Nanobody mutations against a bacterial NIPSNAP domain-containing protein

The starting design is a 113-residue nanobody that sits against a helical surface of a bacterial NIPSNAP domain-containing protein, using its CDR loops and part of its framework. The structures and effects described here are unverified predictions from a structural model, not measurements.

Target sequence: MNLRNILMDIHALEEDLIFFENKYGVRSETFYAVYSMGEEPEDDNWVLDFGEWGSVYKTWLVRQAEYRNEVQRIQQQTLTLNGLIQVIQSPVTQPIPA

Starting design: DVQLVESGGGLVQPGGSLRLSCAASESIFGIRTLAWYRQGPGEQRELVAVIFSGGGTDYADSVKGRFTISRDNAKNMVYLLMSNLRPEDTAVYYCNRLRGRPWGQGTQVTVSS

The two are predicted to dock like this:
């Protein structure tokens, strides 16, 4: 269940990233590298857009990392795609004993 | 087309707490991203907090650790719990979907000593 929720967020975030990339003609990674250093927008119309874009990209990075970590945790139990899918579709994910 | 109506604003002393509510006219289940924004006097509207359908959240640096966004899809509500309020939090607060239009009337929050 956790992995499915993370994937839903990743897809929603990517849709928002594509919107901004198309609007401004800049890839999100490039935008964020400059924006994250504290650059203030010169155009007042961009203030809200850049705030939203930055939030989406930052969250996308976090959710991407969470997805990779959760897959790695599951792969300690199974090395097969069928096994991974069965864990993802389970209504309750049991903790792996230490 | 979902209408979102903000409420819960008011006058509060610095250090106080307030919970804003955002009521939707229809189900918010299919809305992937909901957010709170604010606009202070003479300032541009800014994103304050965002919540995604899978439960992810993000916050403006100025409110991180003090504000909590939540959504209740069953009740068609979005909330913003504001704690340790400061005079600079004074603004009209708006709820909307990310990149959404039009804006509602908002709800005024005034933090004054």
């Amino acid at each position: 269940m956790n992995l499915r929720n993370i994937l839903m967020d990743i897809h929603a975030l990517e849709e928002d990233l594509i919107f901004f990339e198309n609007k401004y003609g800049v890839r999100s990674e490039t935008f964020y590298a400059v924006y994250s250093m504290g650059e203030e927008p010169e155009d007042d119309n961009w203030v809200l857009d850049f705030g939203e874009w930055g939030s989406v990209y930052k969250t996308w990075l976090v959710r991407q990392a969470e997805y990779r970590n959760e897959v790695q945790r599951i792969q300690q139990q199974t090395l097969t795609l069928n096994g991974l899918i069965q864990v993802i579709q389970s209504p309750v994910t049991q903790p792996i004993p230490a | 087309d979902v209408q979102l109506v903000e409420s819960g604003g008011g006058l509060v002393q610095p250090g106080g707490s307030l919970r804003l509510s955002c009521a939707a006219s229809e189900s918010i289940f299919g809305i992937r991203t909901l957010a709170w924004y604010r606009q202070g006097p003479g300032e541009q509207r800014e994103l304050v907090a965002v919540i995604f359908s899978g439960g992810g959240t993000d916050y403006a640096d100025s409110v991180k650790g003090r504000f909590t966004i939540s959504r209740d899809n069953a009740k068609n509500m979005v909330y913003l719990l504001m704690s340790n309020l400061r005079p600079e939090d004074t603004a009209v607060y708006y709820c909307n979907r990310l990149r959404g239009r039009p804006w509602g009337q908002g709800t005024q929050v005034t933090v004054s000593s």

Numbering is sequential along each chain rather than following an antibody scheme, and mutations always refer to the binder. In CDR2, Phe52 rests on target Asp9, Leu13 and Thr59, the backbone near Gly54 and Gly56 hydrogen-bonds to target Asp9 and Arg63, and Asp58 meets target Ser55 and Lys58. Arg32 of CDR1 reaches target Ala12 and Glu15, while Leu98 and Arg99 of CDR3 share target Asp16. Framework residues Tyr37, Gln44, Leu47 and Trp103 cover target Asp44, Val47, Leu48 and Glu52. This design is the current lead at the outset.

V50Y/G54Q/R99N changes Val50 in CDR2, which grazes target Ser55; Gly54, whose backbone bonds to target Asp9 and Arg63; and Arg99, which forms a salt bridge with target Asp16 and lies against Phe19 and Phe20. Once these mutations are made, the predicted interaction is undermined. Tyr50 rests on target Ser55, but Gln54 finds no steady partner, Asn99 only brushes target Glu52, and Gly56 loses its bond to target Asp9. The added packing probably cannot repay the losses in both loops.

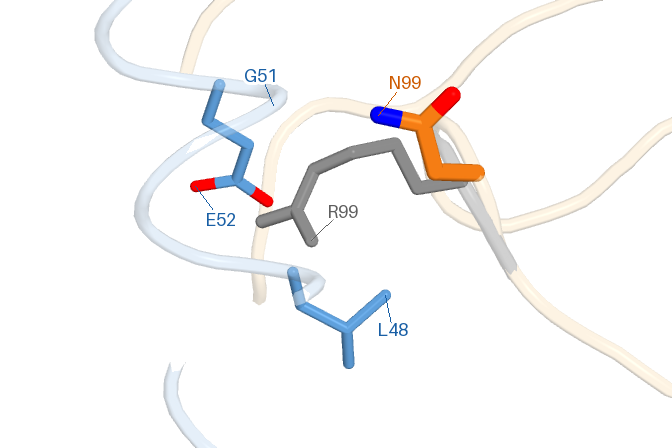
R99N near target Leu48, Gly51 and Glu52, with the old binder laid onto the new pose and the old side chain gray, the new one orange and target residues blue. Dashes in these pictures mark polar contacts in a single prediction; a bond that most other predictions lack is treated as absent in the text.

T57R/D58Y/R99N replaces Thr57 in CDR2, lightly touching target Thr59; Asp58, which hydrogen-bonds to target Ser55 and pairs with target Lys58; and Arg99 again. This mutant is likely a far poorer binder than the current lead. It has no reliable placement on the target. Removing the charged partners of target Asp16 and Lys58 together may be responsible.

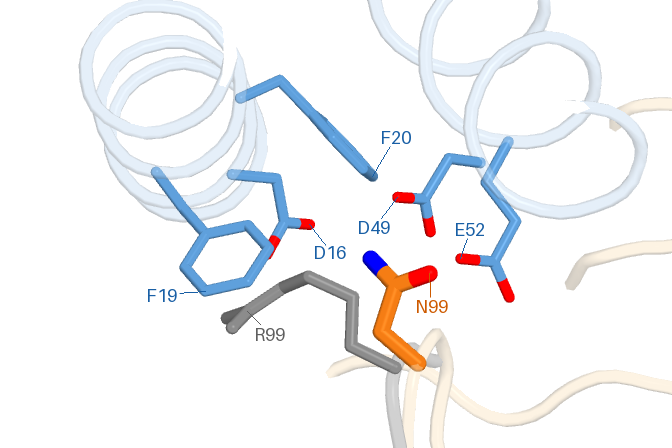
R99N laid onto the earlier pose, near target Asp16, Phe19 and Phe20.

R32T/G56R/D58R alters Arg32, the partner of target Glu15; Gly56, backbone-bonded to target Asp9; and Asp58, the partner of target Lys58. Versus the current lead, it is probably much the weaker binder. No convincing complex emerges. The new arginines bring bulk and positive charge near target Lys58 and Arg63, where repulsion is plausible.

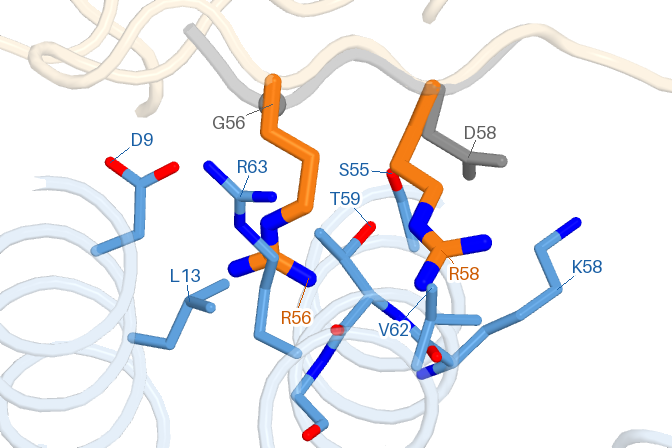
D58R and G56R laid onto the earlier pose, near target Asp9, Lys58 and Arg63.

G54S/D58S/R99Y changes the residues holding target Asp9 and Arg63 (Gly54), Ser55 and Lys58 (Asp58), and Asp16 and the phenylalanine pair (Arg99). With these mutations, the modelled interaction is severely undermined. The binding position becomes uncertain. Tyrosine could in principle lie against phenylalanines, but it cannot supply arginine's charge to target Asp16.

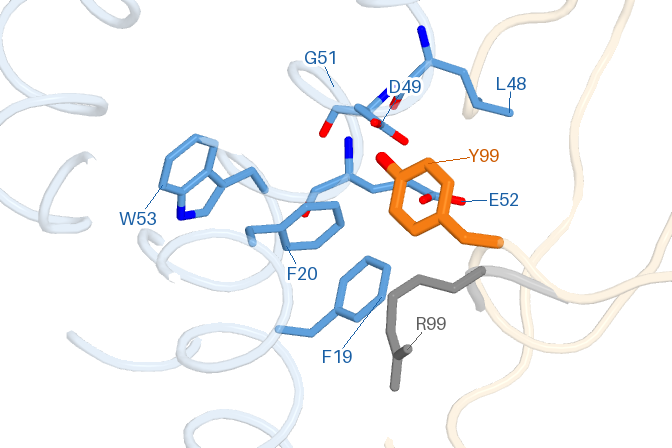
R99Y laid onto the earlier pose, near target Phe19, Phe20 and Glu52.

G54S/T57S/D58N makes modest chemical changes in CDR2, where Gly54 bonds to target Asp9 and Arg63, Thr57 grazes target Thr59, and Asp58 holds target Ser55 and Lys58. The result is likely a much poorer binder than the current lead. It does not dock dependably, although Arg99 remains. The loop may need a backbone shape at position 54 that glycine adopts most easily, but the mutations are not separated.

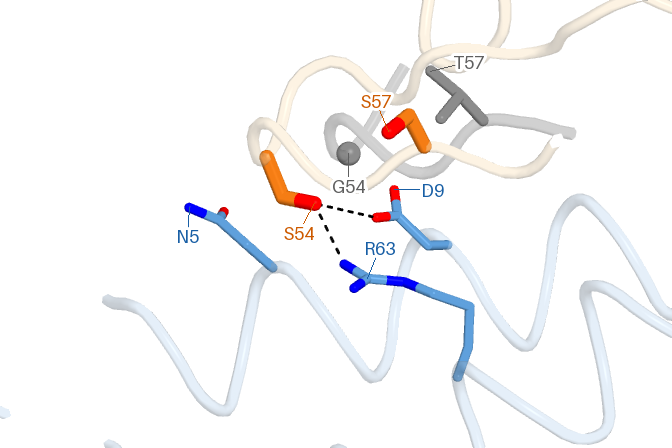
G54S and T57S, with target Asn5, Asp9 and Arg63.

F29S/S53G/R101K changes Phe29 in CDR1 and Arg101 in CDR3, neither in steady contact, and Ser53 in CDR2, which brushes target Met8 and Asp9. Versus the current lead, it is probably the stronger binder, and all three mutations are carried forward. Ser29 and Lys101 still have no steady partners, and Gly53 only skims target Asp9. Phe52 gains packing on target Val56, Arg32 switches from target Glu15 to Asp9, and Gly54 and Gly56 lose their bonds to that aspartate. These contacts do not clearly explain the gain.

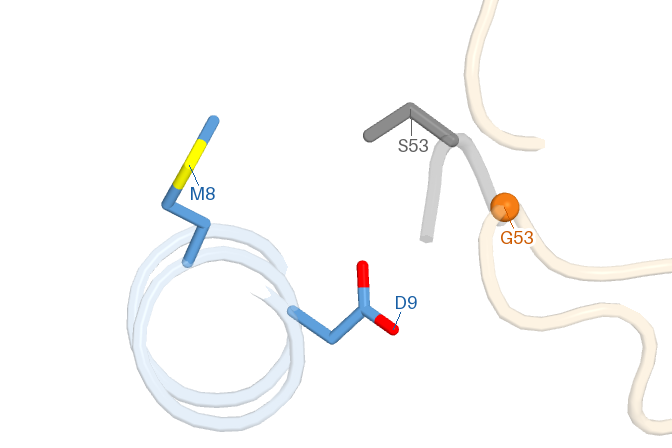
S53G, with target Met8 and Asp9.

R32Q/F52W/G56K replaces Arg32, now on target Asp9 and Ala12; Phe52, seated among target Leu13, Ser55, Val56 and Thr59; and Gly56, just touching target Arg63. Once they are made, the predicted interaction is badly undermined. The mutant finds no settled position. Tryptophan may be too large for that seat, and the positive charge moves from an acidic neighborhood to one beside target Arg63.

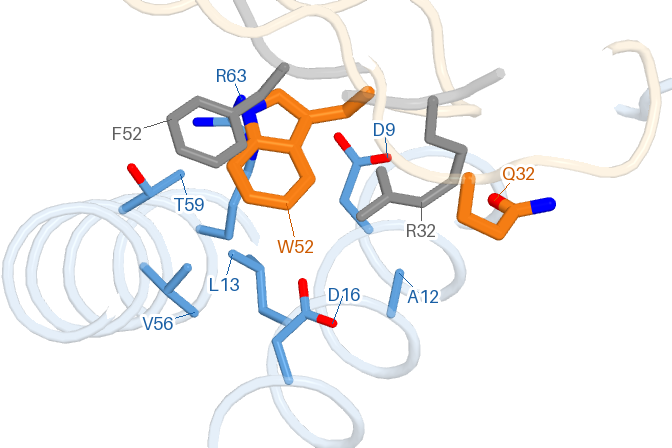
F52W and R32Q, with target Asp9, Ala12, Leu13, Val56 and Thr59.

G53R/G54I/G55S replaces a run of CDR2 glycines that lightly touch target Asp9 and Arg63. This mutant is likely a poorer binder than the current lead. Ile54 leans on target Met1 and Asp9, and Ser55 of the binder hydrogen-bonds to target Arg63, but Arg53 has no steady partner and Phe52 leaves target Val56. The side chains may strain the turn more than their contacts are worth.

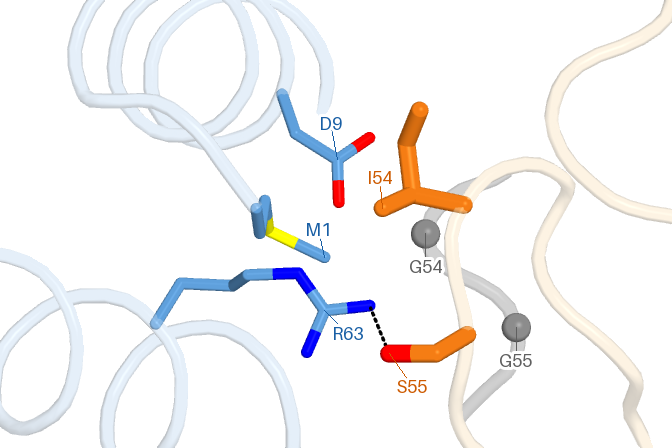
G54I and G55S, with target Met1, Asp9 and Arg63.

R32Y/G53A/G54K changes Arg32, salt-bridged to target Asp9, and Gly53 and Gly54, which graze the same aspartate. Versus the current lead, it is probably the weaker binder. Tyr32 lies across target Asp9, Ala12 and Leu13, Ala53 makes no lasting contact, and Lys54 rests on target Asp9 without forming a salt bridge. Losing the charge pair, the glycine at 54, or both could account for this.

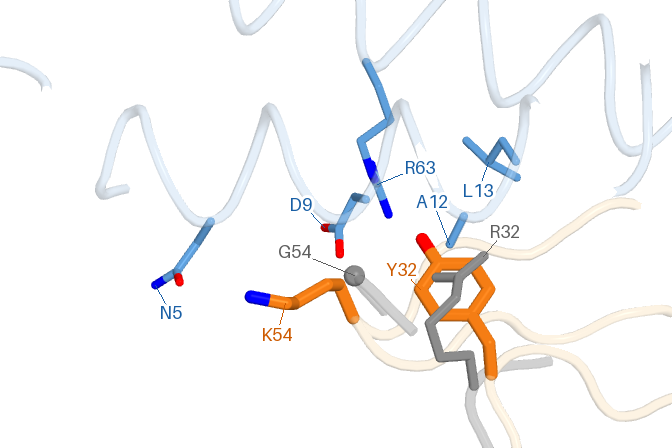
R32Y and G54K, with target Asp9, Ala12, Leu13 and Arg63.

R32K/F52Y/D58N conservatively changes Arg32, on target Asp9 and Ala12; Phe52, on target Leu13, Ser55, Val56 and Thr59; and Asp58, on target Ser55 and Lys58. Once these are made, the predicted interaction is strengthened, and the mutant becomes the current lead. Lys32 pairs with target Glu15 while staying on Ala12, and Tyr52 covers target Asp9, Leu13 and Thr59. Asn58 keeps the hydrogen bond to target Ser55 without the salt bridge. The Gly54 backbone bonds to target Asp9 and Arg63, and that of Gly55 to target Asp9. This closer seating of CDR2 may explain the gain, though no single mutation can be credited.

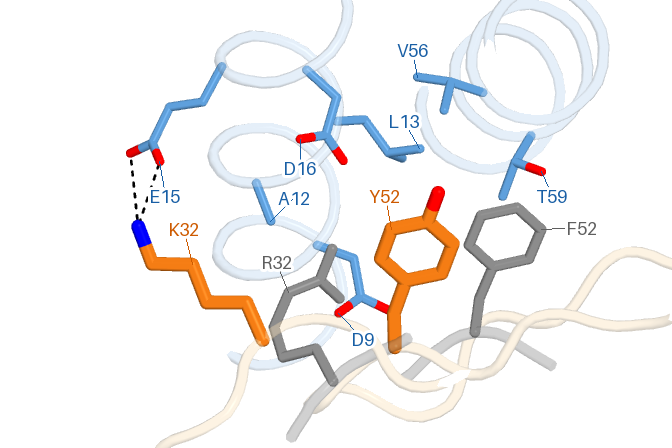
F52Y and R32K, with target Asp9, Ala12, Leu13, Glu15 and Thr59.

K32T/G53N/N58D alters Lys32, on target Ala12 and Glu15; Gly53, skimming target Met8 and Asp9; and Asn58, bonded to target Ser55. It is likely on par with the current lead, which stays in place. Thr32 only grazes target Ala12, Asn53 touches as lightly as the glycine did, and Asp58 regains the salt bridge to target Lys58. One charge pair may offset the other, or neither may matter much.

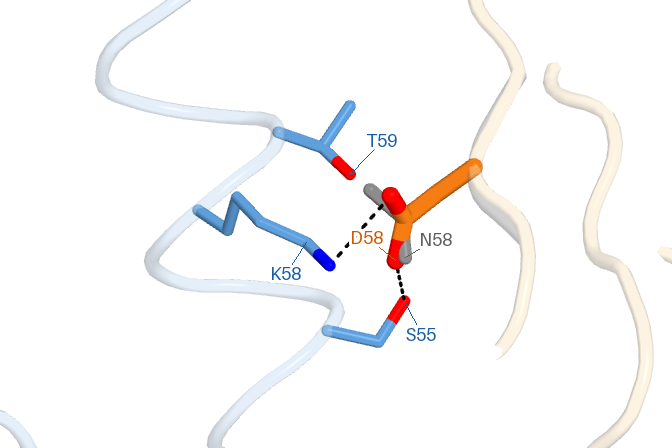
N58D, with target Ser55, Lys58 and Thr59.

Y52F/N58D/R99H changes Tyr52, on target Asp9, Leu13 and Thr59; Asn58, on target Ser55; and Arg99, which holds target Asp16, Phe19 and Phe20 and now also bonds to target Glu52 through its backbone. Versus the current lead, it is probably a far weaker binder. Phe52 trades target Asp9 for Val56, and Asp58 pairs with target Lys58. His99 stays on the phenylalanines but offers target Asp16 only a hydrogen bond. Thr33 and Leu98 also reach that aspartate, while Gln44 loses its packing on target Val47. Since Phe52 and Asp58 both occur in earlier leads, the mostly neutral histidine is the likeliest cause.

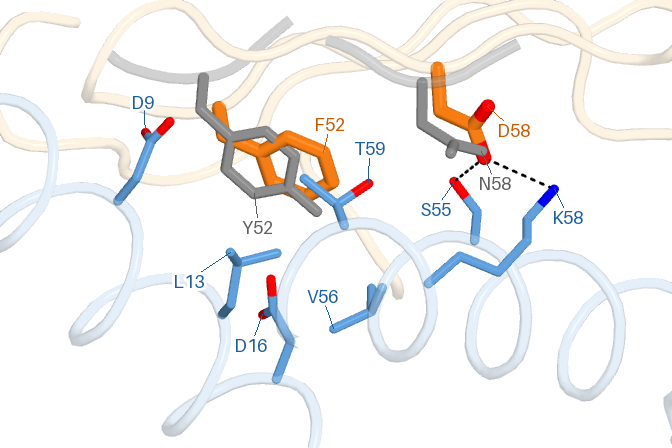
Y52F and N58D, with target Asp9, Leu13, Ser55, Val56 and Lys58.

Y52D/G54S/G55V replaces the ring lying on target Asp9, Leu13 and Thr59, along with glycines whose backbones bond to target Asp9. With these mutations, the modelled interaction is heavily undermined. Asp52 and Ser54 turn to target Arg63, Val55 rests on target Val62 and Arg63, and Leu98 gains target Val56. However, the backbone bonds to target Asp9 disappear and Lys32 loses its contacts. A short acidic side chain probably cannot replace a ring over target Leu13, and may repel the nearby Asp9.

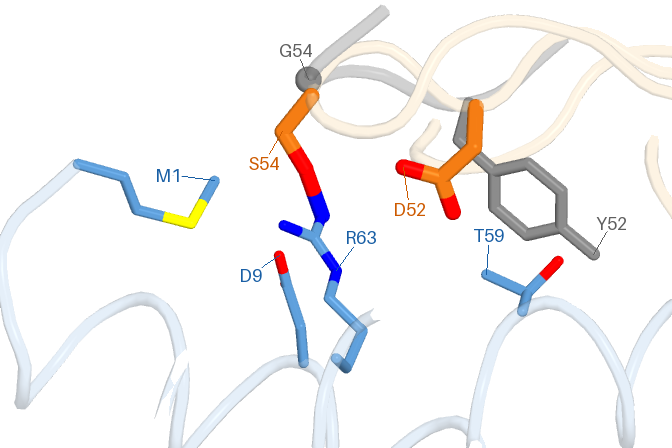
Y52D and G54S near target Asp9, Thr59 and Arg63, with the old binder laid onto the new pose.

K32Y/G56Y/L98H puts rings in place of Lys32, paired with target Glu15; Gly56, bonded to target Asp9; and Leu98, resting on target Glu52. The mutant is likely a far poorer binder than the current lead. No trustworthy arrangement is found. Crowding is a possible cause, especially where the backbone at position 56 approaches the target.

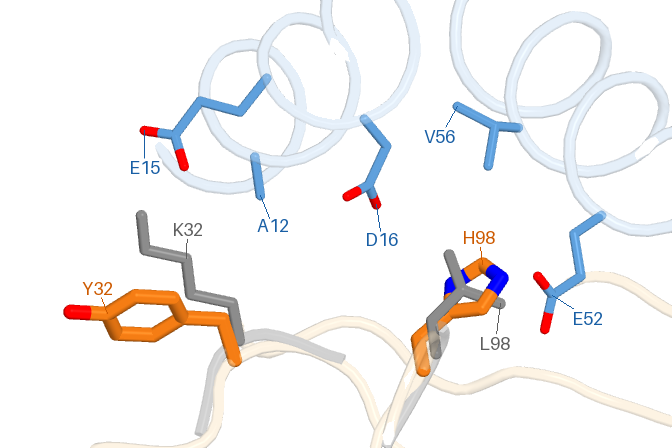
K32Y and L98H laid onto the earlier pose, near target Glu15, Asp16 and Glu52.

T57Q/N58H/R99F changes Thr57, brushing target Thr59; Asn58, bonded to target Ser55; and Arg99, on target Asp16, Phe19 and Phe20. Versus the current lead, it is probably much the weaker binder. Its placement is unresolved. As with the other replacements at 99, target Asp16 loses its positive partner, which an aromatic ring seems unable to make up for.

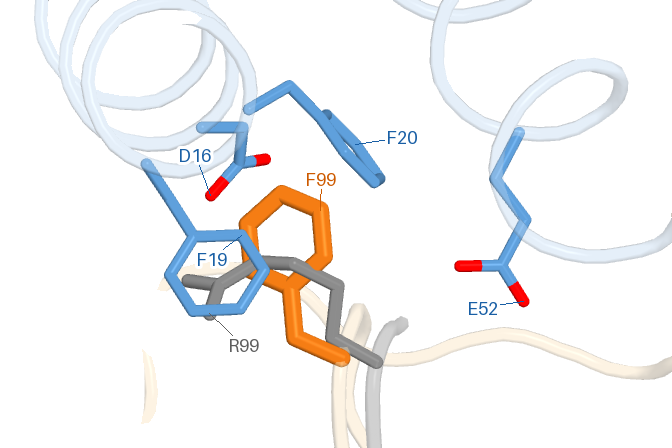
R99F, with target Asp16, Phe19, Phe20 and Glu52.

G54V/N58R/L98I replaces Gly54, bonded to target Asp9 and Arg63; Asn58, on target Ser55; and Leu98, on target Glu52. Once these are made, the predicted interaction is greatly undermined. The model gives no dependable complex. Branched valine may distort the CDR2 turn, and Arg58 would sit near the like charge of target Lys58.

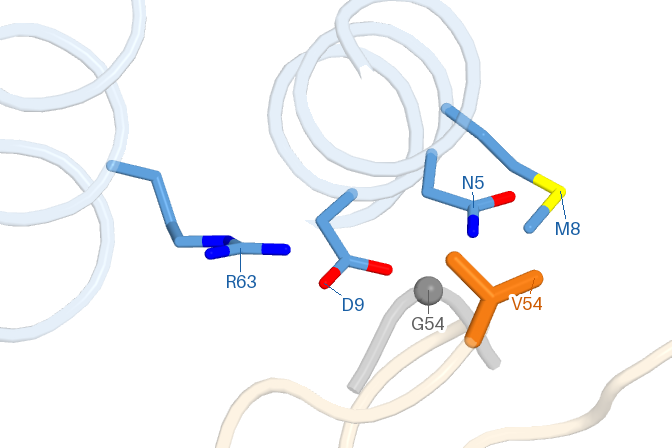
G54V laid onto the earlier pose, near target Asn5, Met8, Asp9 and Arg63.

K32L/G56R/N58Q alters the residues meeting target Glu15 (Lys32), Asp9 (Gly56) and Ser55 (Asn58). This is likely a much poorer binder than the current lead. It has no well-defined position on the target. A large side chain at 56 is again a suspect, as it could push the loop away from target Asp9.

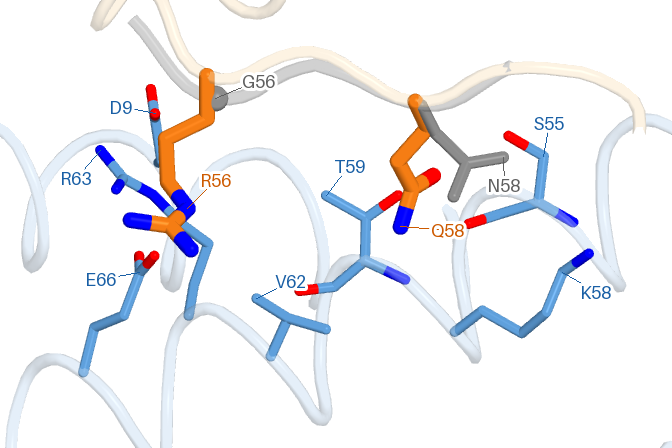
G56R and N58Q laid onto the earlier pose, near target Asp9, Ser55, Lys58 and Arg63.

K32H/G53V/L98R changes Lys32, on target Ala12 and Glu15; Gly53, grazing target Met8 and Asp9; and Leu98, on target Glu52. Versus the current lead, it is probably a far weaker binder. His32 hydrogen-bonds to target Glu15, Val53 rests on target Met8, and Thr33 bonds to target Asp16. Arg98 forms salt bridges with target Asp16 and Glu52, but Arg99 loses its own. Gly54 also releases target Arg63, and Gly55 releases target Asp9. The new arginine seems to compete with its neighbor while CDR2 loosens.

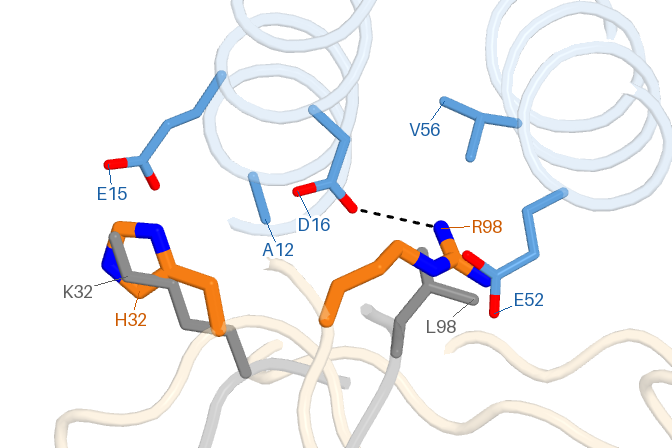
L98R and K32H, with target Ala12, Glu15, Asp16 and Glu52.

G53S/G56A/N58Y changes Gly53, skimming target Met8 and Asp9; Gly56, backbone-bonded to target Asp9; and Asn58, hydrogen-bonded to target Ser55. Once these are made, the predicted interaction is strengthened, and all three are kept. Ser53 restores the starting residue and touches only lightly. Ala56 retains the backbone bond and adds packing on target Asp9 and Arg63, while Tyr58 lies on target Ser55 without a hydrogen bond. A methyl group may fill space that cannot take larger side chains, though its share is not isolated. The earlier loss with Tyr58 probably reflects the accompanying T57R/R99N.

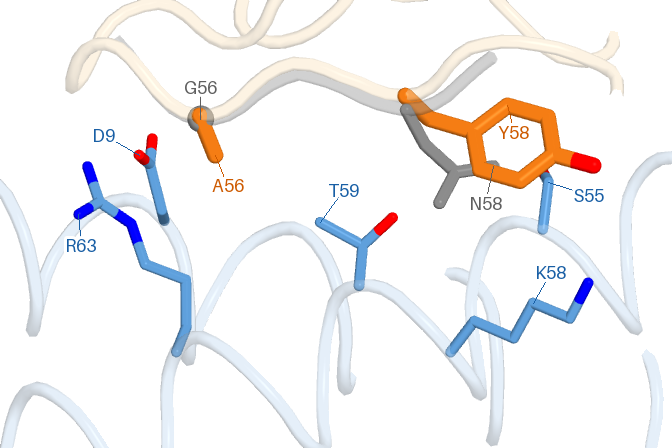
N58Y and G56A, with target Asp9, Ser55, Lys58 and Arg63.

This mutant is the best design overall. It differs from the start by F29S/R32K/F52Y/G56A/D58Y/R101K and is predicted to bind far better, with a confidently modelled interface.

Final design: DVQLVESGGGLVQPGGSLRLSCAASESISGIKTLAWYRQGPGEQRELVAVIYSGGATYYADSVKGRFTISRDNAKNMVYLLMSNLRPEDTAVYYCNRLRGKPWGQGTQVTVSS

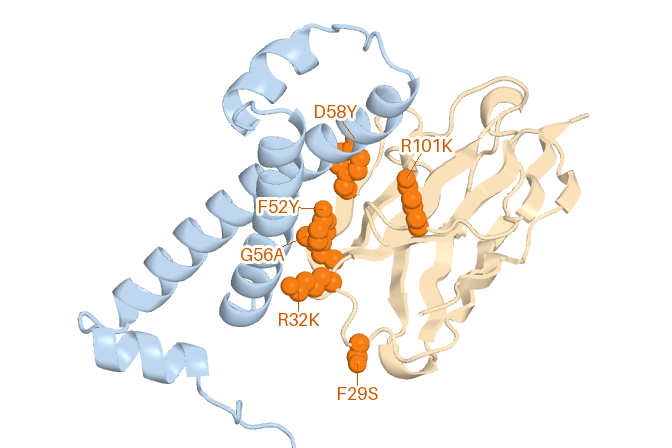
The final complex, with the target pale blue, the binder pale orange and side chains that differ from the start as orange spheres.

The predictions favor a binder with Arg99 against target Asp16, Phe19 and Phe20, and a compact CDR2 turn whose backbone reaches target Asp9 and Arg63. That turn does best with glycine at 54 and 55 and alanine or glycine at 56. Position 52 suits a single aromatic ring over target Leu13 and Thr59, with tyrosine in the best designs. Lysine at 32 suits target Glu15, though its charge appears dispensable in at least one setting. Position 58 can meet target Ser55 with tyrosine, asparagine or aspartate, and needs no salt bridge. The framework contacts from Tyr37, Gln44, Leu47 and Trp103 persist, but their importance is untested.

Because mutations come in groups, the cautions rest on recurring patterns. The predictions disfavor replacing Arg99 or Gly54, bulk at 56, arginine at 58 near target Lys58, and changes to Thr57 or Leu98. They also weigh against new side-chain contacts that come at the expense of the Arg99 salt bridge or the CDR2 backbone bonds.